Reading the interface between a nanobody and a short-chain dehydrogenase

The target is a short-chain dehydrogenase from Clostridia, possibly just one domain of it, and the binder is a nanobody of 123 residues.

Target sequence: MSKFEFGIIENFENDKWYSKYEPEKYNCVSVNDDTIDKIMEGYHDELAKIKTYFQTKSQEGRGIDYAGVTLIPPESLEGFLAVIKKANERLKDKELEDLVKKINEAKACGKHIICYGL

Starting nanobody: QVQLVESGGGLAKPGGSLRLSCVATGTIFKRNVMGWYRQAPGKDRELVAEIDPFGFTRYADSVKGRFTISRDDAKNAVYLQMSDLKSEDTAVYYCNIRGVRVEGGEVVHILYWGQGTRVTVSS

Predicted complex (target, then binder):
Amino acid sequence: MSKFEFGIIENFENDKWYSKYEPEKYNCVSVNDDTIDKIMEGYHDELAKIKTYFQTKSQEGRGIDYAGVTLIPPESLEGFLAVIKKANERLKDKELEDLVKKINEAKACGKHIICYGL
Amino acid sequence: QVQLVESGGGLAKPGGSLRLSCVATGTIFKRNVMGWYRQAPGKDRELVAEIDPFGFTRYADSVKGRFTISRDDAKNAVYLQMSDLKSEDTAVYYCNIRGVRVEGGEVVHILYWGQGTRVTVSS
């Protein structure tokens, strides 16, 4: 299935490896692969400035892993939100509208977002 | 099943150039990152360069400005142009391709490695 899934980790655990595929647990919303590809083609550099973690907090990275699990910490959500909103001004995609709502929810509560790039 | 075949290694003089090639065959991941790693005797394997499907690159600090990675998606190939070679570039160079699957409810990183091509830089 060609999609990315974005959810909220209610109780982030610093030592946990988030390797399990459980999008229902995090109440994920989906963004189809074609839409993600368009965002990456136009905004990869902007996304690459956003601090993230790959699977676990000890694996620091930047941007979203195209082939894996990305954790977006609360301090990075404003930057992530800005990129998604800017992309959706052009794309006008319902799935991105749902993602914006998810990002705002996580930001308001100081939570991590988990992203499955599968 | 992905098979990687490197070529282009060999002997070079300091200041010289080499071009490495790597061709992937088999069931290629739609979303993949291709890269070059190297391992000198007695050292751990280290990243040299990698390139994502959109052409964005990462380089080890030790090779920035001297090495250039590129890819040709039509051929499922990745290349490493090495210029201004130094003795510390002597190593076996490995091509890789990486992606992910869900297996048994787990997100599993899948990496395939080539057999390696030797680069020797000496006077």

The site includes an acidic helical face around Asp33 and Asp37, a loop running through Asp65, Tyr66 and Ala67, the terminal Leu118, and a loop bearing Ser19 and Tyr21. Residues are numbered sequentially along each chain, without an antibody numbering scheme. Every structure and binding effect here is a computational prediction, not a measurement. Each mutant is made from the working design, the best so far, and compared with it. Substitutions are always in the binder.

We begin with R31E, P53R, R98Y and G99P together. Arg31 in CDR1 forms a salt bridge with target Asp33 and lies against Phe4, Tyr66 and Leu118. Binder Pro53 rests on Tyr66, Arg98 pairs with Asp65, and Gly99 grazes Ala67. This mutant is predicted to bind less tightly than the working design. It has no reliable pose. Glutamate beside Asp33 would be repelled, but the four substitutions cannot be separated.

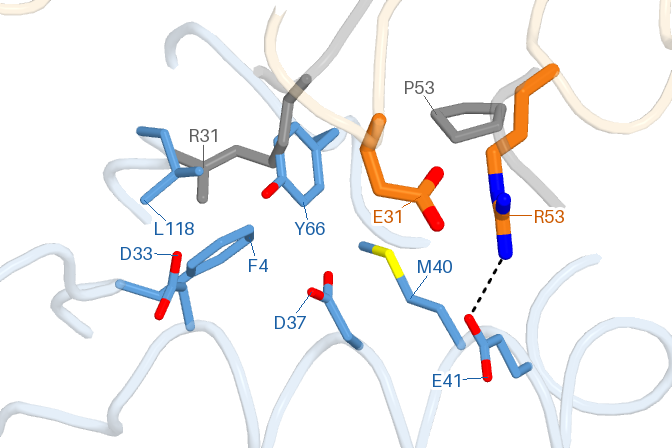
R31E and P53R near target Asp33, Asp37 and Tyr66, with old side chains in gray, new ones in orange and target residues in blue. Dashes in these pictures mark polar contacts in a single prediction; a bond that most other predictions lack is treated as absent in the text.

R31Y and D52Y put tyrosines in place of the Asp33 partner and of a CDR2 aspartate that hydrogen-bonds to target His44. The prediction is a worse binder. Again the pose is uncertain; lost charge pairing or added bulk could be responsible.

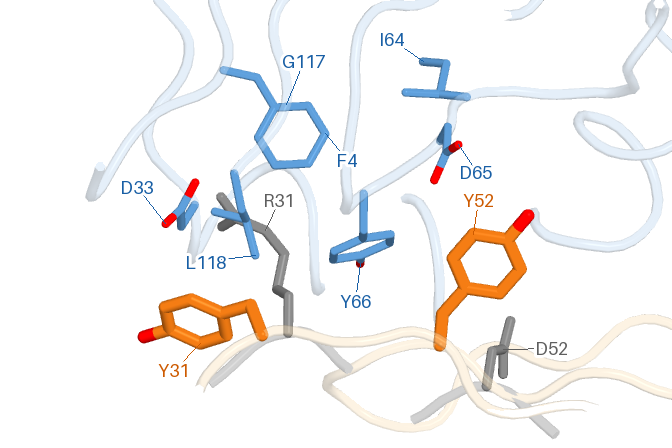
R31Y and D52Y near target Phe4, Asp33, Asp65 and Tyr66.

F54R and F56L change two CDR2 rings. Binder Phe54 lies against target Asp37, Met40, Glu41 and Tyr66, and Phe56 against His44. Versus the working design, the pair is predicted to bind worse. No dependable pose emerges, though arginine may be a poor stand-in for a ring on Met40 and Tyr66, even with acids nearby.

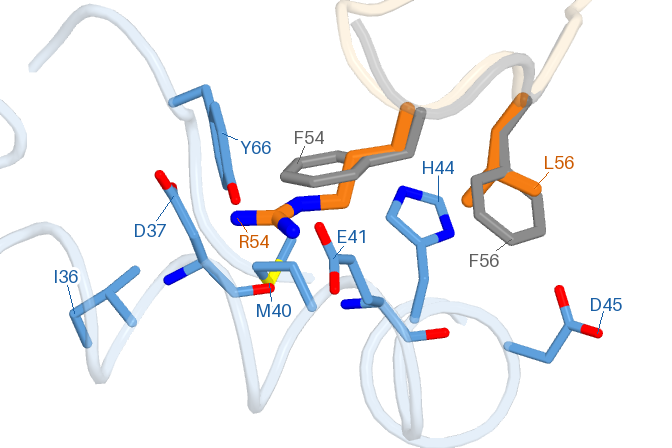
F54R and F56L, overlaid on the earlier pose, near target Met40, His44 and Tyr66.

R98K shortens the CDR3 side chain that pairs with target Asp65. This mutant is predicted to bind more tightly and becomes the working design. Yet Lys98 makes no stable contact, and binder Lys30 loses its salt bridge with Asp33. The contacts do not explain the gain.

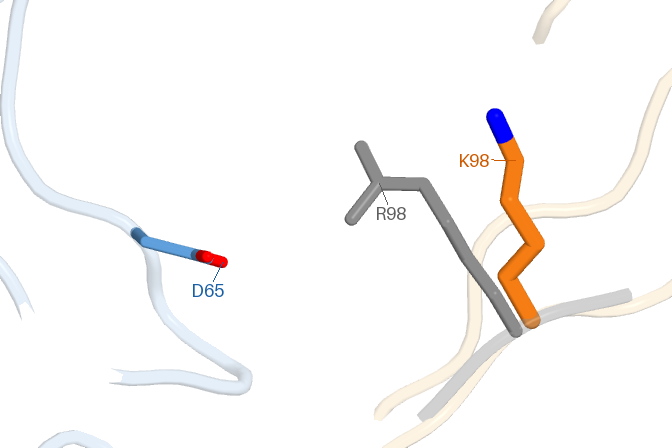
R98K beside target Asp65.

Next come R31P and V100L. Arg31 now touches target Phe4, Tyr66 and Asp33, while Val100 sits on Ala67 and Leu118. The modelled result is a much worse binder. Its placement is uncertain. Proline removes a positive charge and constrains the backbone, and leucine may crowd Ala67.

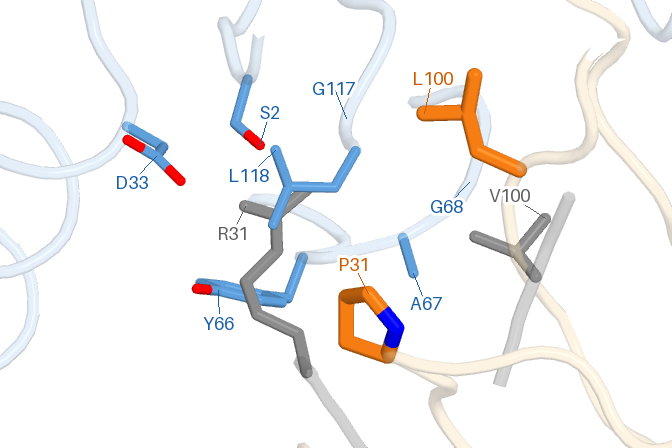
R31P and V100L near target Asp33, Tyr66, Ala67 and Leu118.

R31P also appears with V33R, G105Q and V107Y. Binder Val33 has no stable contact. Gly105 and Val107 make backbone hydrogen bonds to target Tyr21 and Ser19 respectively, and the Val107 side chain nestles among Tyr21, Val69, Tyr116 and Leu118. Against the working design, predicted binding is far worse. There is no trustworthy pose, and since both mutants share Pro31, we cannot single out the CDR3 substitutions.

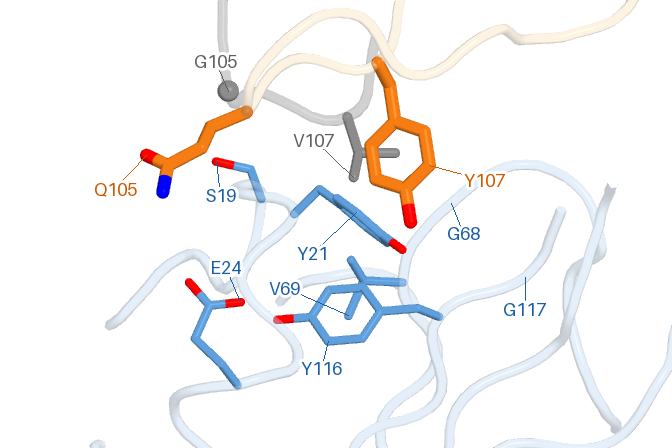
V107Y and G105Q near target Ser19, Tyr21, Val69 and Tyr116.

Now take K30R, R31K, P53K and K98R. Lys30 only brushes target Met1 and Asp33, Arg31 holds Asp33, Phe4 and Tyr66, Pro53 skims Tyr66, and Lys98 has no steady partner. This mutant is predicted to bind far more tightly, and all four substitutions are carried forward. Arg30 pairs with Asp33 and Asp37. Lys31 keeps its predecessor's partners and adds Leu118, hydrogen-bonding to its backbone. Lys53 pairs with Asp37 while resting on Tyr66, and the restored Arg98 reaches Asp65 and the Ala67 backbone. Better charge matching along the acidic helix is a likely reason, though the credit belongs to the group.

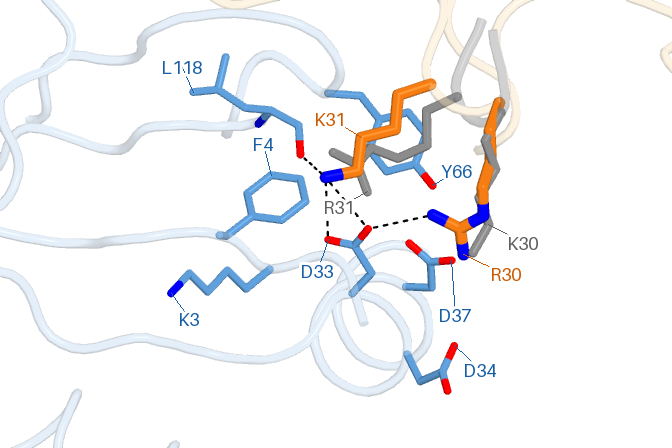
R31K and K30R near target Asp33, Asp34, Asp37 and Leu118.

V33I and V100P alter a valine that grazes target Asp65 and Ala67 and another that sits on Ala67 and Leu118. The prediction is a much worse binder. Ile33 now packs on Ala67 and Pro100 keeps the old partners, but Arg98 loses Asp65, and binder Gly55 loses a backbone hydrogen bond to His44. Extra bulk or a stiffer CDR3 may displace neighbouring residues.

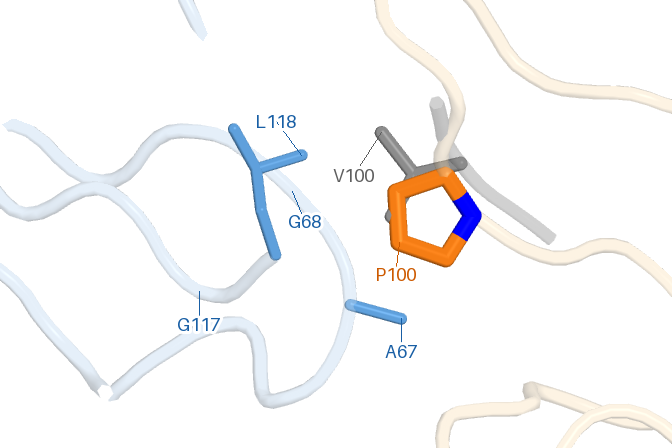
V100P near target Ala67, Gly68 and Leu118.

F54Y adds a hydroxyl to the binder ring lying on target Asp37, Met40, Glu41 and Tyr66. Versus the working design, it is predicted to bind far worse. The tyrosine hydrogen-bonds to Asp37 but leaves Glu41, and binder Lys31 slips off Phe4. The hydroxyl may force the ring to shift, so a new hydrogen bond need not be a net gain.

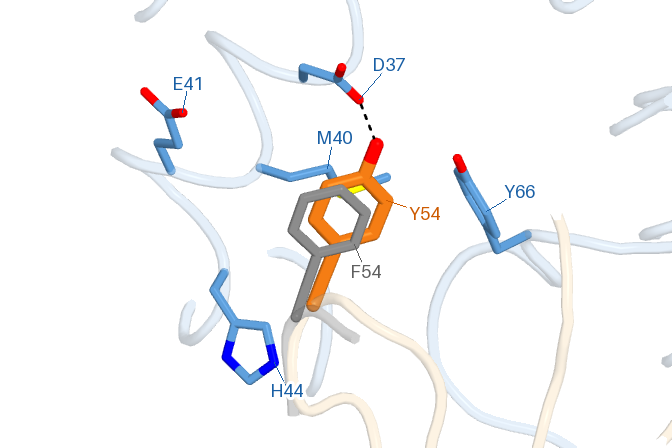
F54Y near target Asp37, Met40, Glu41 and Tyr66.

G99S and V100A change adjacent CDR3 residues: Gly99 has no lasting contact, and Val100 touches target Ala67 and Leu118. This mutant is predicted to bind more tightly and becomes the working design. Ser99 grazes Ala67, Ala100 keeps Ala67 but releases Leu118, and binder Lys31 gains a hydrogen bond to the target's Lys3 backbone. A smaller residue 100 may let the loops settle, although serine could also contribute.

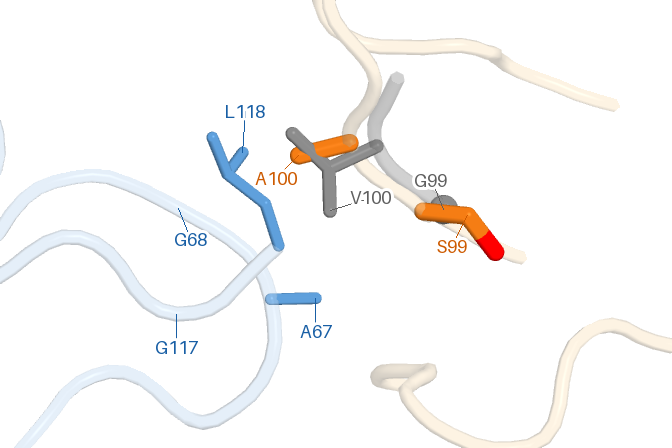
V100A and G99S near target Ala67, Gly68 and Leu118.

Consider K53R, G55I, G105F and V107K. Lys53 engages target Asp37 and Tyr66, Gly55 brushes His44, and Gly105 and Val107 hold the Ser19 to Tyr21 loop. The computed outcome is a worse binder. The pose shifts: Arg53 keeps Asp37 but loses the hydrogen bond to Tyr66, Ile55 and Phe105 find no steady partners, and Lys107 turns toward Glu5. Losing the backbone pairing with that loop and putting a charge at a hydrophobic position are plausible costs.

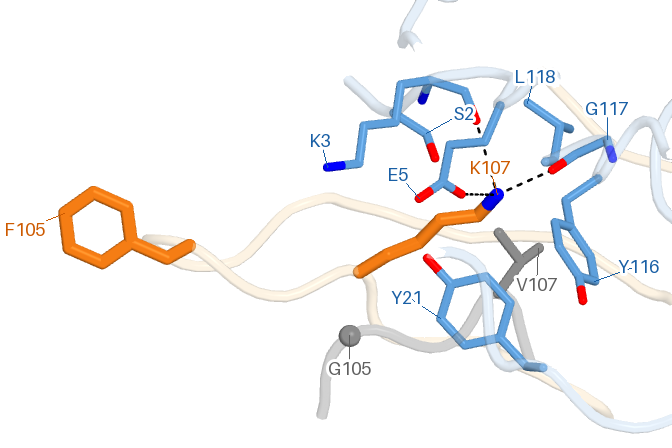
V107K and G105F, with the earlier binder overlaid on the new pose, near target Lys3, Glu5, Tyr21 and Leu118.

R30K and K31R swap two positive residues. Arg30 now pairs with target Asp34 and Asp37. Lys31 pairs with Asp33, packs on Phe4, Tyr66 and Leu118, and hydrogen-bonds to the Lys3 and Leu118 backbones. Against the working design, the swap is predicted to bind worse. Lys30 holds nothing steadily, and Arg31 keeps the Asp33 salt bridge but loses Lys3. Equal charges evidently differ in reach and shape.

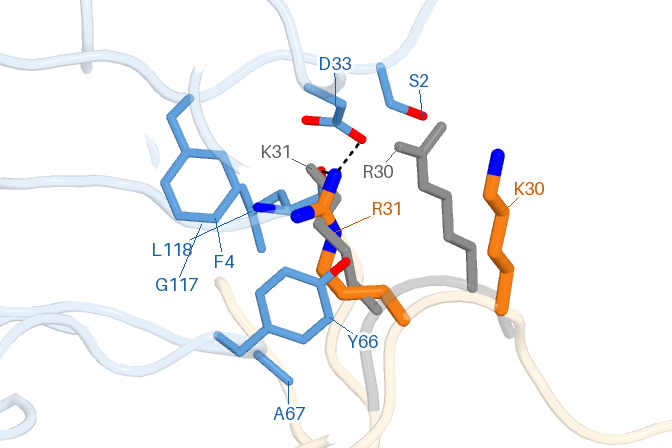
K31R and R30K near target Phe4, Asp33, Tyr66 and Leu118.

F56L, on its own, replaces a ring that covers target Met40, His44, Leu47 and Ala48. This mutant is predicted to bind about as tightly as the working design, which stays unchanged. Leu56 touches Ala48 and Arg62, so this position seems not to need a ring. That points to F54R as the likelier cost in the earlier pair, although the background differed.

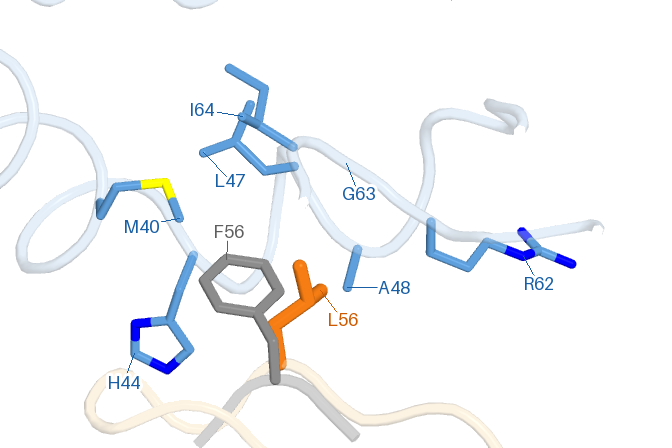
F56L near target Met40, His44, Ala48 and Arg62.

K31R and R101G change the lysine at target Asp33 and a CDR3 arginine that just reaches Leu118. The prediction is a worse binder. Gly101 remains marginal, while Arg31 again misses the Lys3 backbone, which casts suspicion on position 31.

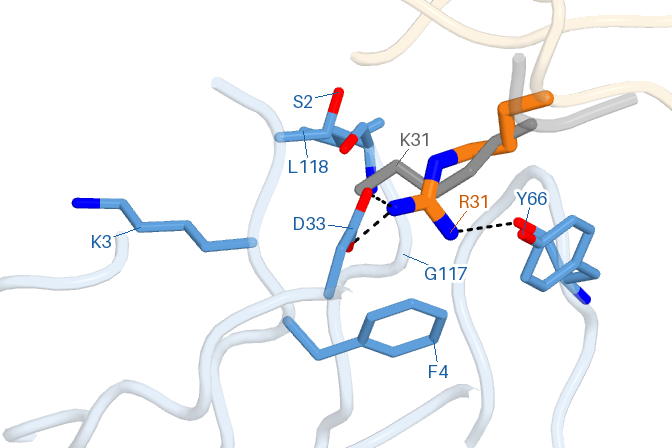
K31R near target Lys3, Phe4, Asp33 and Leu118.

G55R, F56H, R58I and R98Y come together. Gly55 skims target His44, Phe56 covers Met40 through Ala48, Arg58 leans on the target's own Phe54, and Arg98 holds Asp65 and Ala67. Versus the working design, predicted binding is far worse. Arg55 adds little, His56 touches only Arg62, Ile58 loses contact, and Tyr98 merely grazes Ala67. The losses probably add up; the Asp65 salt bridge is a doubtful sole cause, since R98K lost it too and improved the prediction.

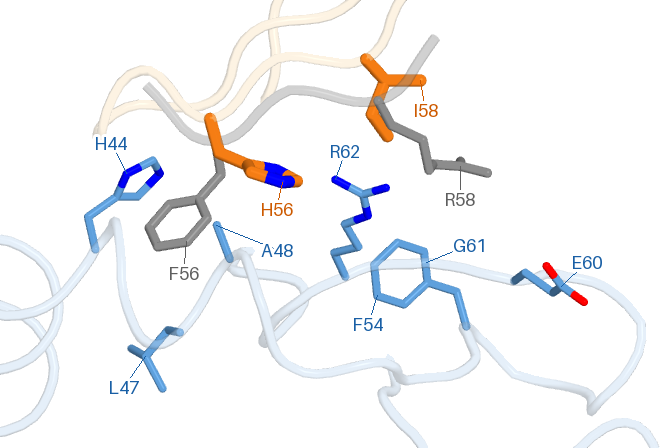
F56H and R58I near target His44, Ala48, Phe54 and Arg62.

K31R alone replaces the lysine that links target Asp33 with the Lys3 and Leu118 backbones. This mutant is predicted to bind less tightly than the working design. Arginine spreads onto Ala67 and Gly117 but again lacks the Lys3 hydrogen bond. Lysine's compact tip probably fits better, and here the substitution is isolated.

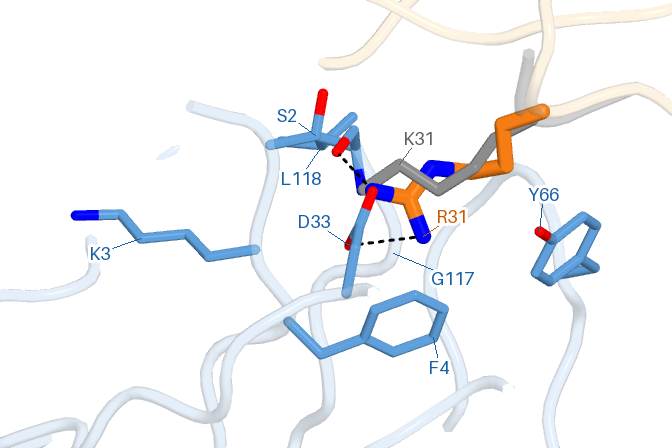
K31R near target Lys3, Asp33, Tyr66 and Gly117.

K31V and N32L put hydrophobic residues in place of that lysine and an asparagine that brushes target Tyr66 and Ala67. The modelled result is a much worse binder. No reliable pose is found, as with every mutant lacking a positive charge at position 31, though each carries other substitutions too.

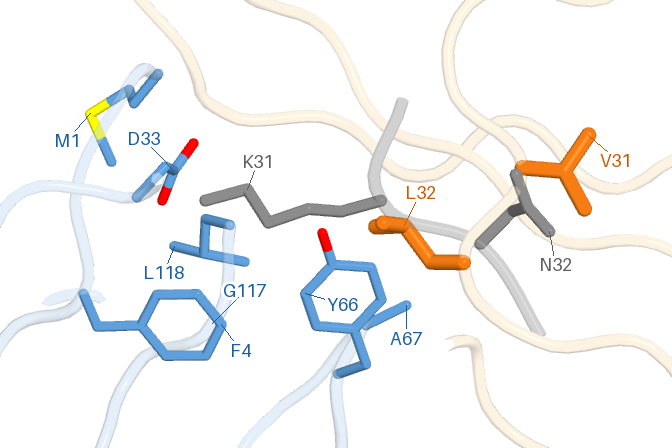
K31V and N32L, overlaid on the earlier pose, near target Phe4, Asp33 and Tyr66.

D52P replaces an aspartate that now rests on target Tyr66. Against the working design, it is predicted to bind worse. Proline keeps that contact, but binder Lys53 loses its polar links to Asp37 and Tyr66, and binder Phe54 loses its backbone hydrogen bond to His44. Asp52 probably helps shape CDR2 for its neighbours.

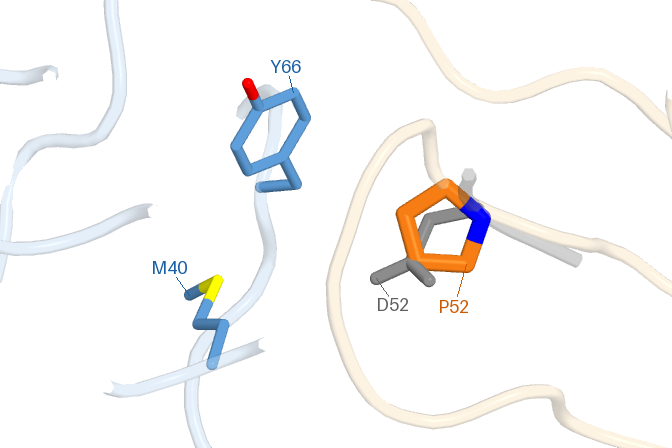
D52P near target Met40 and Tyr66.

The best design overall is therefore the one reached with G99S and V100A. It differs from the start by K30R, R31K, P53K, G99S and V100A, has a confidently modelled interface, and is predicted to bind far better.

Final nanobody: QVQLVESGGGLAKPGGSLRLSCVATGTIFRKNVMGWYRQAPGKDRELVAEIDKFGFTRYADSVKGRFTISRDDAKNAVYLQMSDLKSEDTAVYYCNIRSARVEGGEVVHILYWGQGTRVTVSS

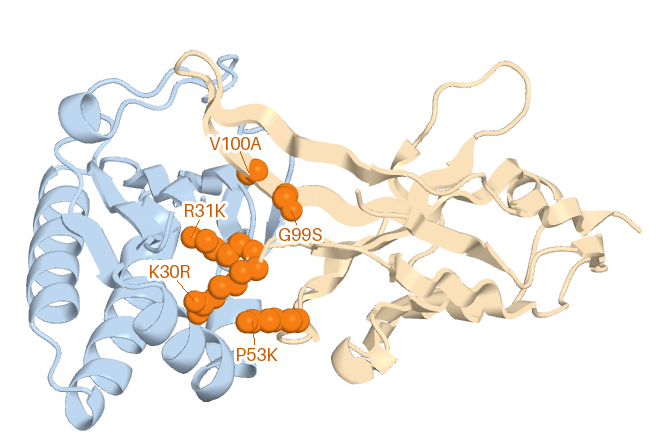
The final complex, with the target pale blue, the binder pale orange and side chains that differ from the start as orange spheres.

For this target, the predictions favor positive side chains facing the acidic helix: binder Arg30 toward Asp34 and Asp37, Lys53 toward Asp37, and most clearly Lys31 at Asp33. They favor phenylalanine at binder position 54, over target Met40 and Tyr66, with Asp52 retained nearby, while position 56 accepts phenylalanine or leucine. In CDR3 they favor small residues at 99 and 100 beside target Ala67, and keeping Gly105 and the hydrophobic Val107 against the Ser19 to Tyr21 loop, although that evidence comes from combined substitutions. Arg98 pairs with target Asp65, but its value is less certain.

The predictions argue against removing the charge at 31 or even replacing that lysine with arginine, against a hydroxyl on the ring at 54, and against proline at 52. Proline or added bulk at 100 is also suspect.